# Reading a nanobody interface on a glutaredoxin family protein

The target is a glutaredoxin family protein from a Spirochaetaceae bacterium.

Target sequence: MPHQPESQDSLRYTDVNGSNNSNNVTVFALQRCGPCRDAKAFLDAHDVAYRYITVDWQLPDTRHAIKQRLEQAHGTRPIYPAIEVNGTLHFGFDAEQWTRLLDLGNGP

Starting nanobody, numbered sequentially along the chain: QVQLQESGGGLVQAGGSLRLSCVASGRTSSNNNVVWFRQAPGKERKFVAAIKRKKEYVAESVKGRFTISRDNAKNTVHLQMNSLKPEDTAVYYCHSLDRKLKQMYWGKGTQVTVSS

This is the structural model for those sequences.
Amino acid sequence: MPHQPESQDSLRYTDVNGSNNSNNVTVFALQRCGPCRDAKAFLDAHDVAYRYITVDWQLPDTRHAIKQRLEQAHGTRPIYPAIEVNGTLHFGFDAEQWTRLLDLGNGP
Amino acid sequence: QVQLQESGGGLVQAGGSLRLSCVASGRTSSNNNVVWFRQAPGKERKFVAAIKRKKEYVAESVKGRFTISRDNAKNTVHLQMNSLKPEDTAVYYCHSLDRKLKQMYWGKGTQVTVSS
């Protein structure tokens, strides 16, 4: 009988609701990552809607594919967290940069 | 015309404490989200703490030493900073989200200097 392939890997994620939802936002994080927790707190406090993906929690094939995609985009080993805003990846939590990316207002 | 004013900064010896305040003037909604940042000379602005409704967030680097709270009566958010270290030296800024008005505001900053 022909085997109908079906992916056993599924993306594990959390969708966070927020009133700031005009951008398509995904965060790639690690389980043991201080800057990732700071970034999540930053987004939550600014009421940003986003998808949160803990790369460590993915099954092996999915984890490898994500890491490979991030490495290709970064050009070297990724810095976590990474944020994807409307299809463009940025690496490392930079509160000043993320404020601009998400249009959270002008700072001093 | 909402303006944020930080206060409570200053010079303190290592191990000491300071209490920062972020006060909004002008028309605002109650219970605005507030985020504290700090910026050391020549460094990026870094997240310190935030309060959203009743939920409090504190950056990992200051957990156990810093506490954020809200004074409902005065529309003021406080950052209590204990066991201060020289690496806490920075300008501290507050950033407020008024969800009803969909407006975001920054303060002008208050300097904290921790001497060894």

All structures and binding effects here are computed predictions, with no experimental measurement behind them.

## The CDR loops around target A41 to D47

Binder R99, in CDR3, forms a salt bridge with target D47. What does R99F do?

It comes out behind in the prediction, so the starting design remains the baseline. The mutant has no reliable placement, perhaps because this binding arrangement needs a positive charge opposite D47.

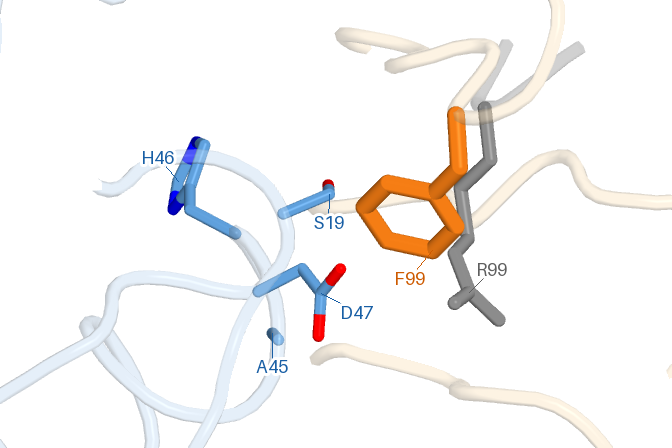
R99F near target H46 and D47, with the old side chain gray, the new one orange and target residues blue. Here and below, any dashes link polar atoms that lie close in one sampled model; some don't hold up in repeat predictions, and the text doesn't count them.

Binder K52 bonds to the target's D44 backbone and pairs with D47, V58 has no steady partner, and M104 rests on target L104. How does K52R/V58Y/M104E fare?

This mutant also falls behind. Its position is uncertain, leaving no contacts to explain why.

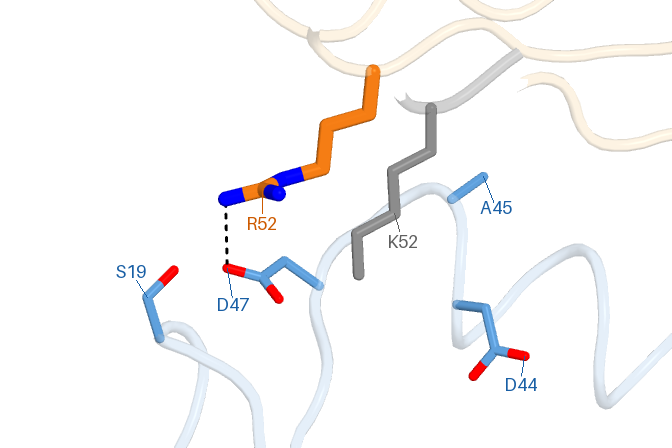
K52R near target D44, A45 and D47.

What about Y57F/L97V/R99K, where the old residues meet target A41 and D44, H46, and D47, respectively?

The prediction puts it behind. Although each change is conservative, together they leave no dependable model of the complex.

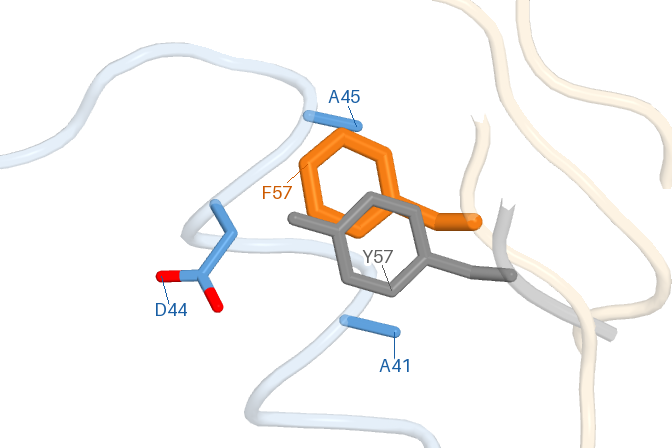
Y57F beside target A41, D44 and A45.

Binder N33 bonds to the backbone of target A45, Y57 lies against target A41 and D44, and A59 grazes target D38. What follows from N33Q/Y57R/A59V?

It comes out behind, without a settled pose. The longer glutamine might miss the backbone bond, but its effect cannot be separated from the others.

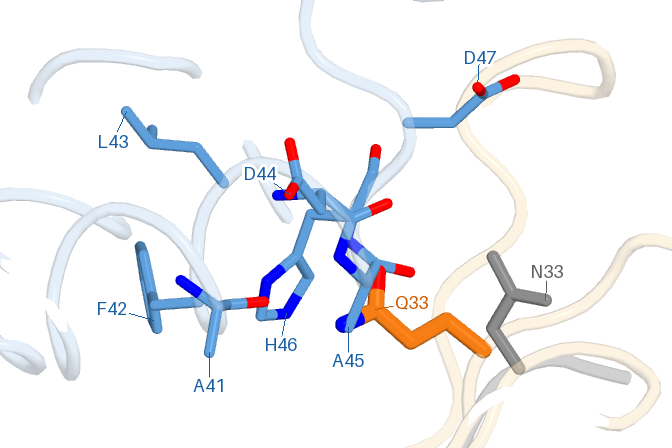
N33Q near target A45 and H46, with the mutant laid onto the earlier pose.

How does N33Y/V35L/R99K compare, given that the original residues touch target A45, H46 and D47 in turn?

It trails the baseline and cannot be placed reliably. Crowding from the larger CDR1 side chains is one possible cause.

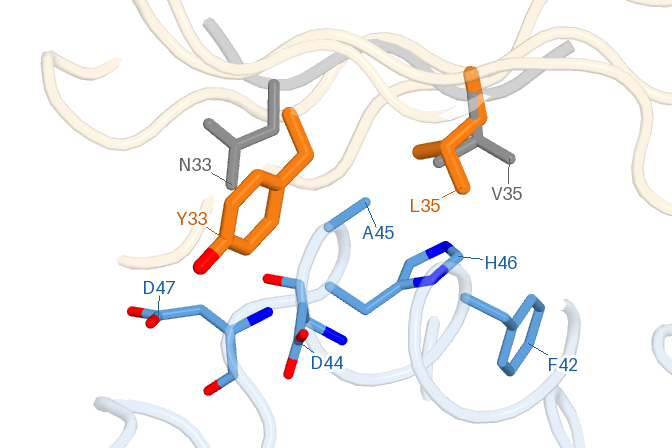
N33Y and V35L near target A45 and H46, overlaid on the earlier pose.

K52F/Y57K/M104F replaces the binder's lysine at target D44 and D47, its tyrosine at A41 and D44, and its methionine at L104. Where does it land?

It lands behind in the prediction, with an unclear pose. Phenylalanine cannot keep the lysine's salt bridge, which may contribute.

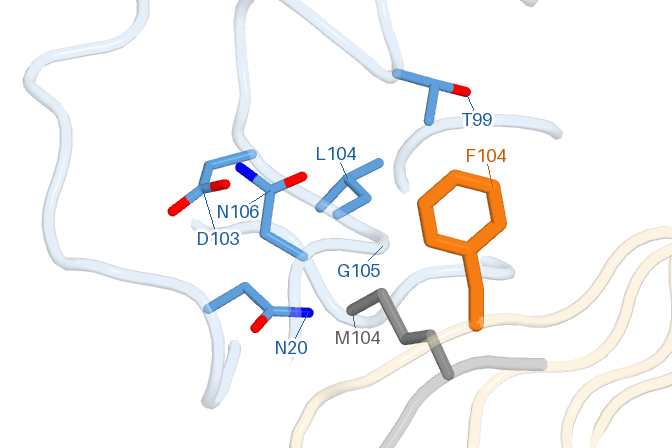
M104F near target D103, L104 and G105.

K52R/Y57N/R99K alters both binder partners of target D47, plus the tyrosine against target A41 and D44. What happens?

The mutant comes out ahead and becomes the baseline. Binder R52 leans on target D44, N57 touches A41 and hydrogen-bonds to D38, and K99 keeps a salt bridge with D47. Elsewhere, binder L97 reaches target D47, while binder F47 leaves target A41. The new polar contact may help, though no single change can take the credit.

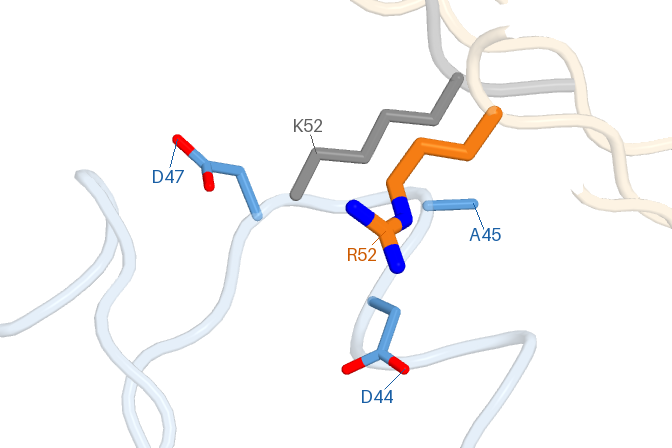
K52R beside target D44, A45 and D47.

Binder N33 still bonds to target A45, while A50 brushes target A41 and A45, and A59 brushes target D38. How does N33I/A50L/A59E do?

It falls far behind, with no trustworthy placement. Plausibly, isoleucine gives up a hydrogen bond, leucine crowds the helix, or glutamate repels target D38.

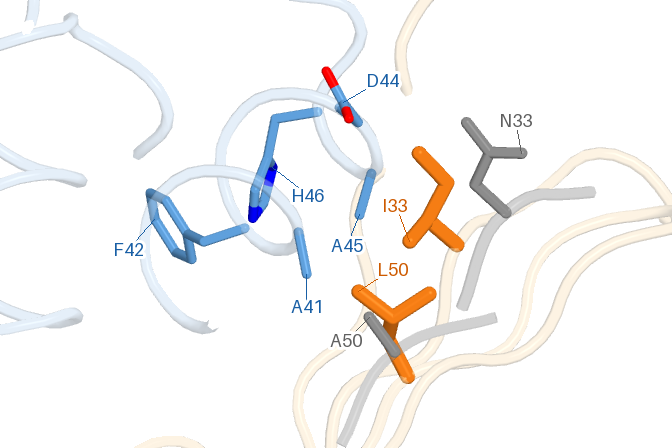
N33I and A50L near target A41, A45 and H46.

Binder N33 and V35 contact target A45 and H46, and V58 skims target D38. What is the effect of N33S/V35I/V58I?

The prediction places it far behind. No clear pose emerges to explain so large a loss from such modest changes.

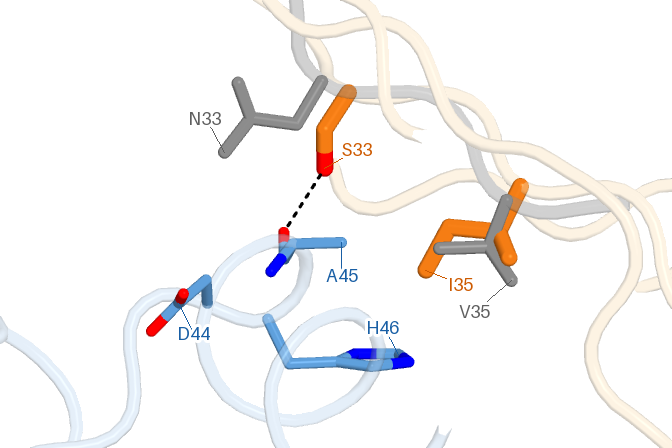
V35I and N33S near target D44, A45 and H46.

## CDR3, CDR2 and the target's C-terminal end

Binder L101, in CDR3, has no steady contact with the target. Does L101T matter?

It comes out ahead and is carried forward. T101 has no steady partner either, although binder framework residue R45 now touches target E96. Any benefit appears to be indirect.

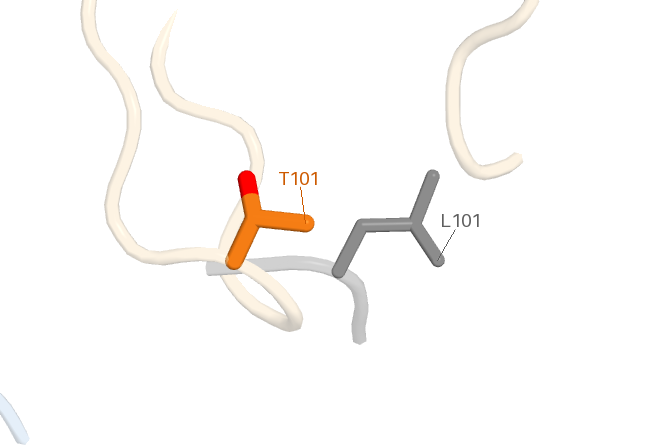
L101T, with no target residue close enough to draw.

Binder N33 bonds to target A45, L97 lies on target H46 and D47, and K99 touches D47. How does N33P/L97I/K99F turn out?

It ends up far behind, its position unresolved. Losing the hydrogen bond and the positive charge together may be more than this arrangement tolerates.

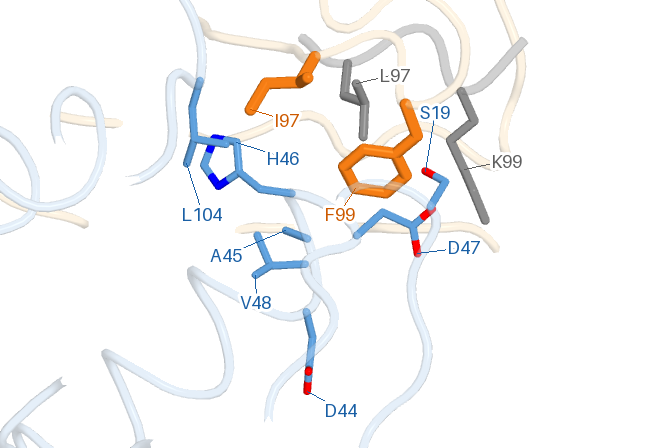
L97I and K99F near target H46, D47 and L104, overlaid on the earlier pose.

Binder N57 touches target A41, L97 meets target H46 and D47, and M104 meets target H46 and L104. What does N57F/L97I/M104E bring?

This mutant comes out far ahead in the prediction and becomes the baseline. The pose shifts: F57 covers target A41, D44 and A45, and I97 sits against target L104 and G105. E104 forms a salt bridge with target R100, lies along G105 and G107, and bonds to the G107 backbone.

Binder R52 gains bonds to target D47 and the D44 backbone, while binder N33, V35 and F37 lose packing against target A45, H46 and F42, respectively. Phenylalanine at 57, L97I and M104E have each appeared in losing mutants, so the gain probably depends on the combination and its new pose.

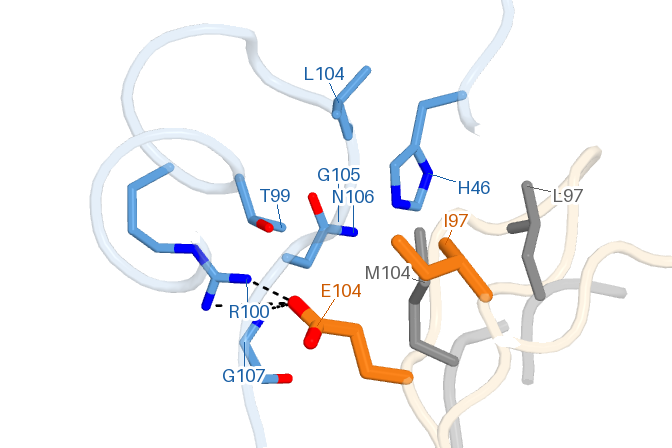
M104E and L97I near target R100, L104 and G107, with the old binder laid onto the new pose.

Binder A50 grazes target A45, F57 covers that same helix, and K102 touches target G105 and bonds to the backbone at D103 and N106. What comes of A50N/F57L/K102H?

It drops far behind and has no reliable pose. Losing the flat ring or the lysine's reach could be responsible, as could a polar group at 50.

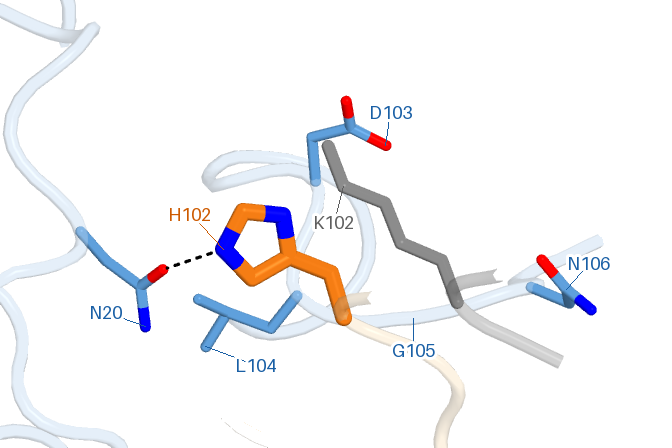
K102H near target D103, G105 and N106.

Binder N33 bonds to target A45, F57 lies on the helix there, and E104 pairs with target R100. How does N33P/F57Y/E104Q compare?

It comes out behind. P33 touches target H46, Y57 keeps the helix contacts, and binder R52 loses its bond to target D44. Q104 bonds to the target backbone at G105 and N106 but cannot form the salt bridge, a likely cost.

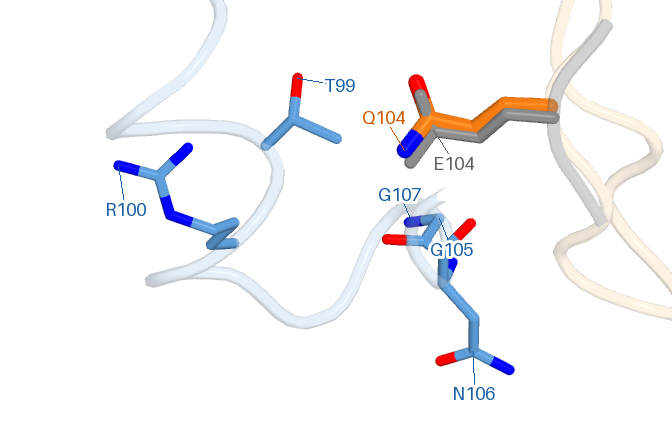
E104Q near target R100, G105 and N106.

With binder N33 bonded to target A45, V58 just reaching target A41, and K99 now lacking a steady partner, what does N33P/V58Y/K99F do?

The prediction puts it ahead, and all three changes are kept. P33 rests on target H46, F99 meets target N20 and H46, and Y58 still only brushes A41. Binder R52 again loses its bond to target D44. Phenylalanine at 99 may suit the shifted pose because it no longer displaces a positive residue engaged with D47.

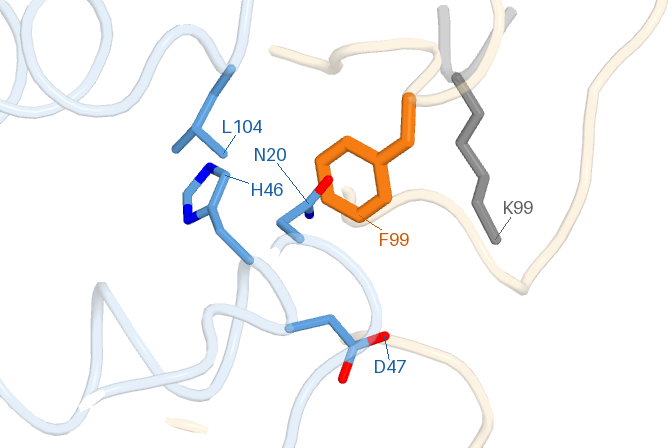
K99F near target N20, H46 and D47.

Binder E104 pairs with target R100 and bonds to the G107 backbone. What happens with E104Y?

It comes out far behind. Y104 hydrogen-bonds to target D103 and lies along D103 to G105, and the binder framework gains contacts. However, binder F99 loses target N20, and K102 loses target G105 and a salt bridge with D103. The added packing apparently cannot replace the lost charge pairs.

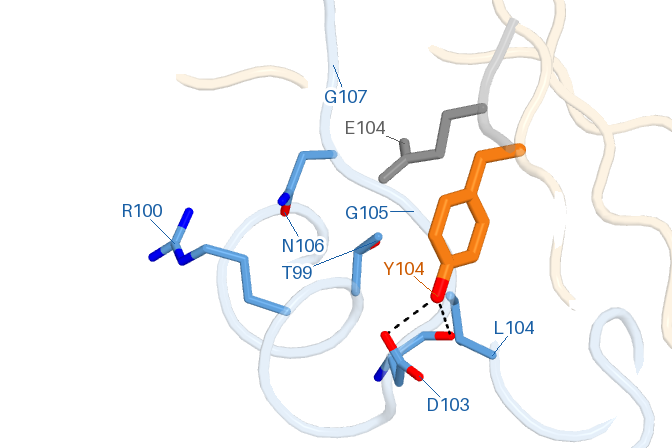
E104Y near target R100, D103 and G105.

## The interface as a whole

The best design carries N33P/K52R/Y57F/V58Y/L97I/R99F/L101T/M104E. It comes out far ahead of the start in the prediction, with a confidently modelled interface.

Final sequence: QVQLQESGGGLVQAGGSLRLSCVASGRTSSNNPVVWFRQAPGKERKFVAAIRRKKEFYAESVKGRFTISRDNAKNTVHLQMNSLKPEDTAVYYCHSIDFKTKQEYWGKGTQVTVSS

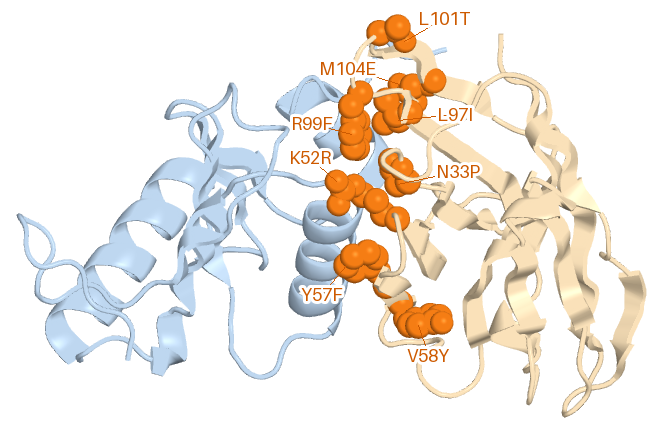
The final complex, with the target pale blue, the binder pale orange and side chains that differ from the start as orange spheres.

The predictions favor nonpolar contacts flanked by complementary charges. The clearest preference is glutamate at binder 104, opposite target R100, where the neutral replacements tried are best avoided. Binder R52 and K102 supply positive charges for target D47 and D103.

For packing, the favored design puts an aromatic F57 on the target's A41 to A45 helix, P33 and F99 around target H46, and an aliphatic I97 against target L104. These arrived in groups, so their individual worth is uncertain. The framework contacts were never varied: binder F37 and F47 cover target A95, A41, F42 and F93, while binder R45 and E60 pair with target E96 and R37.

Larger residues at binder 35 or 50 appear only in losing combinations and deserve caution. So does removing a charge that has a partner, although a position can become open to a hydrophobic residue once the pose shifts.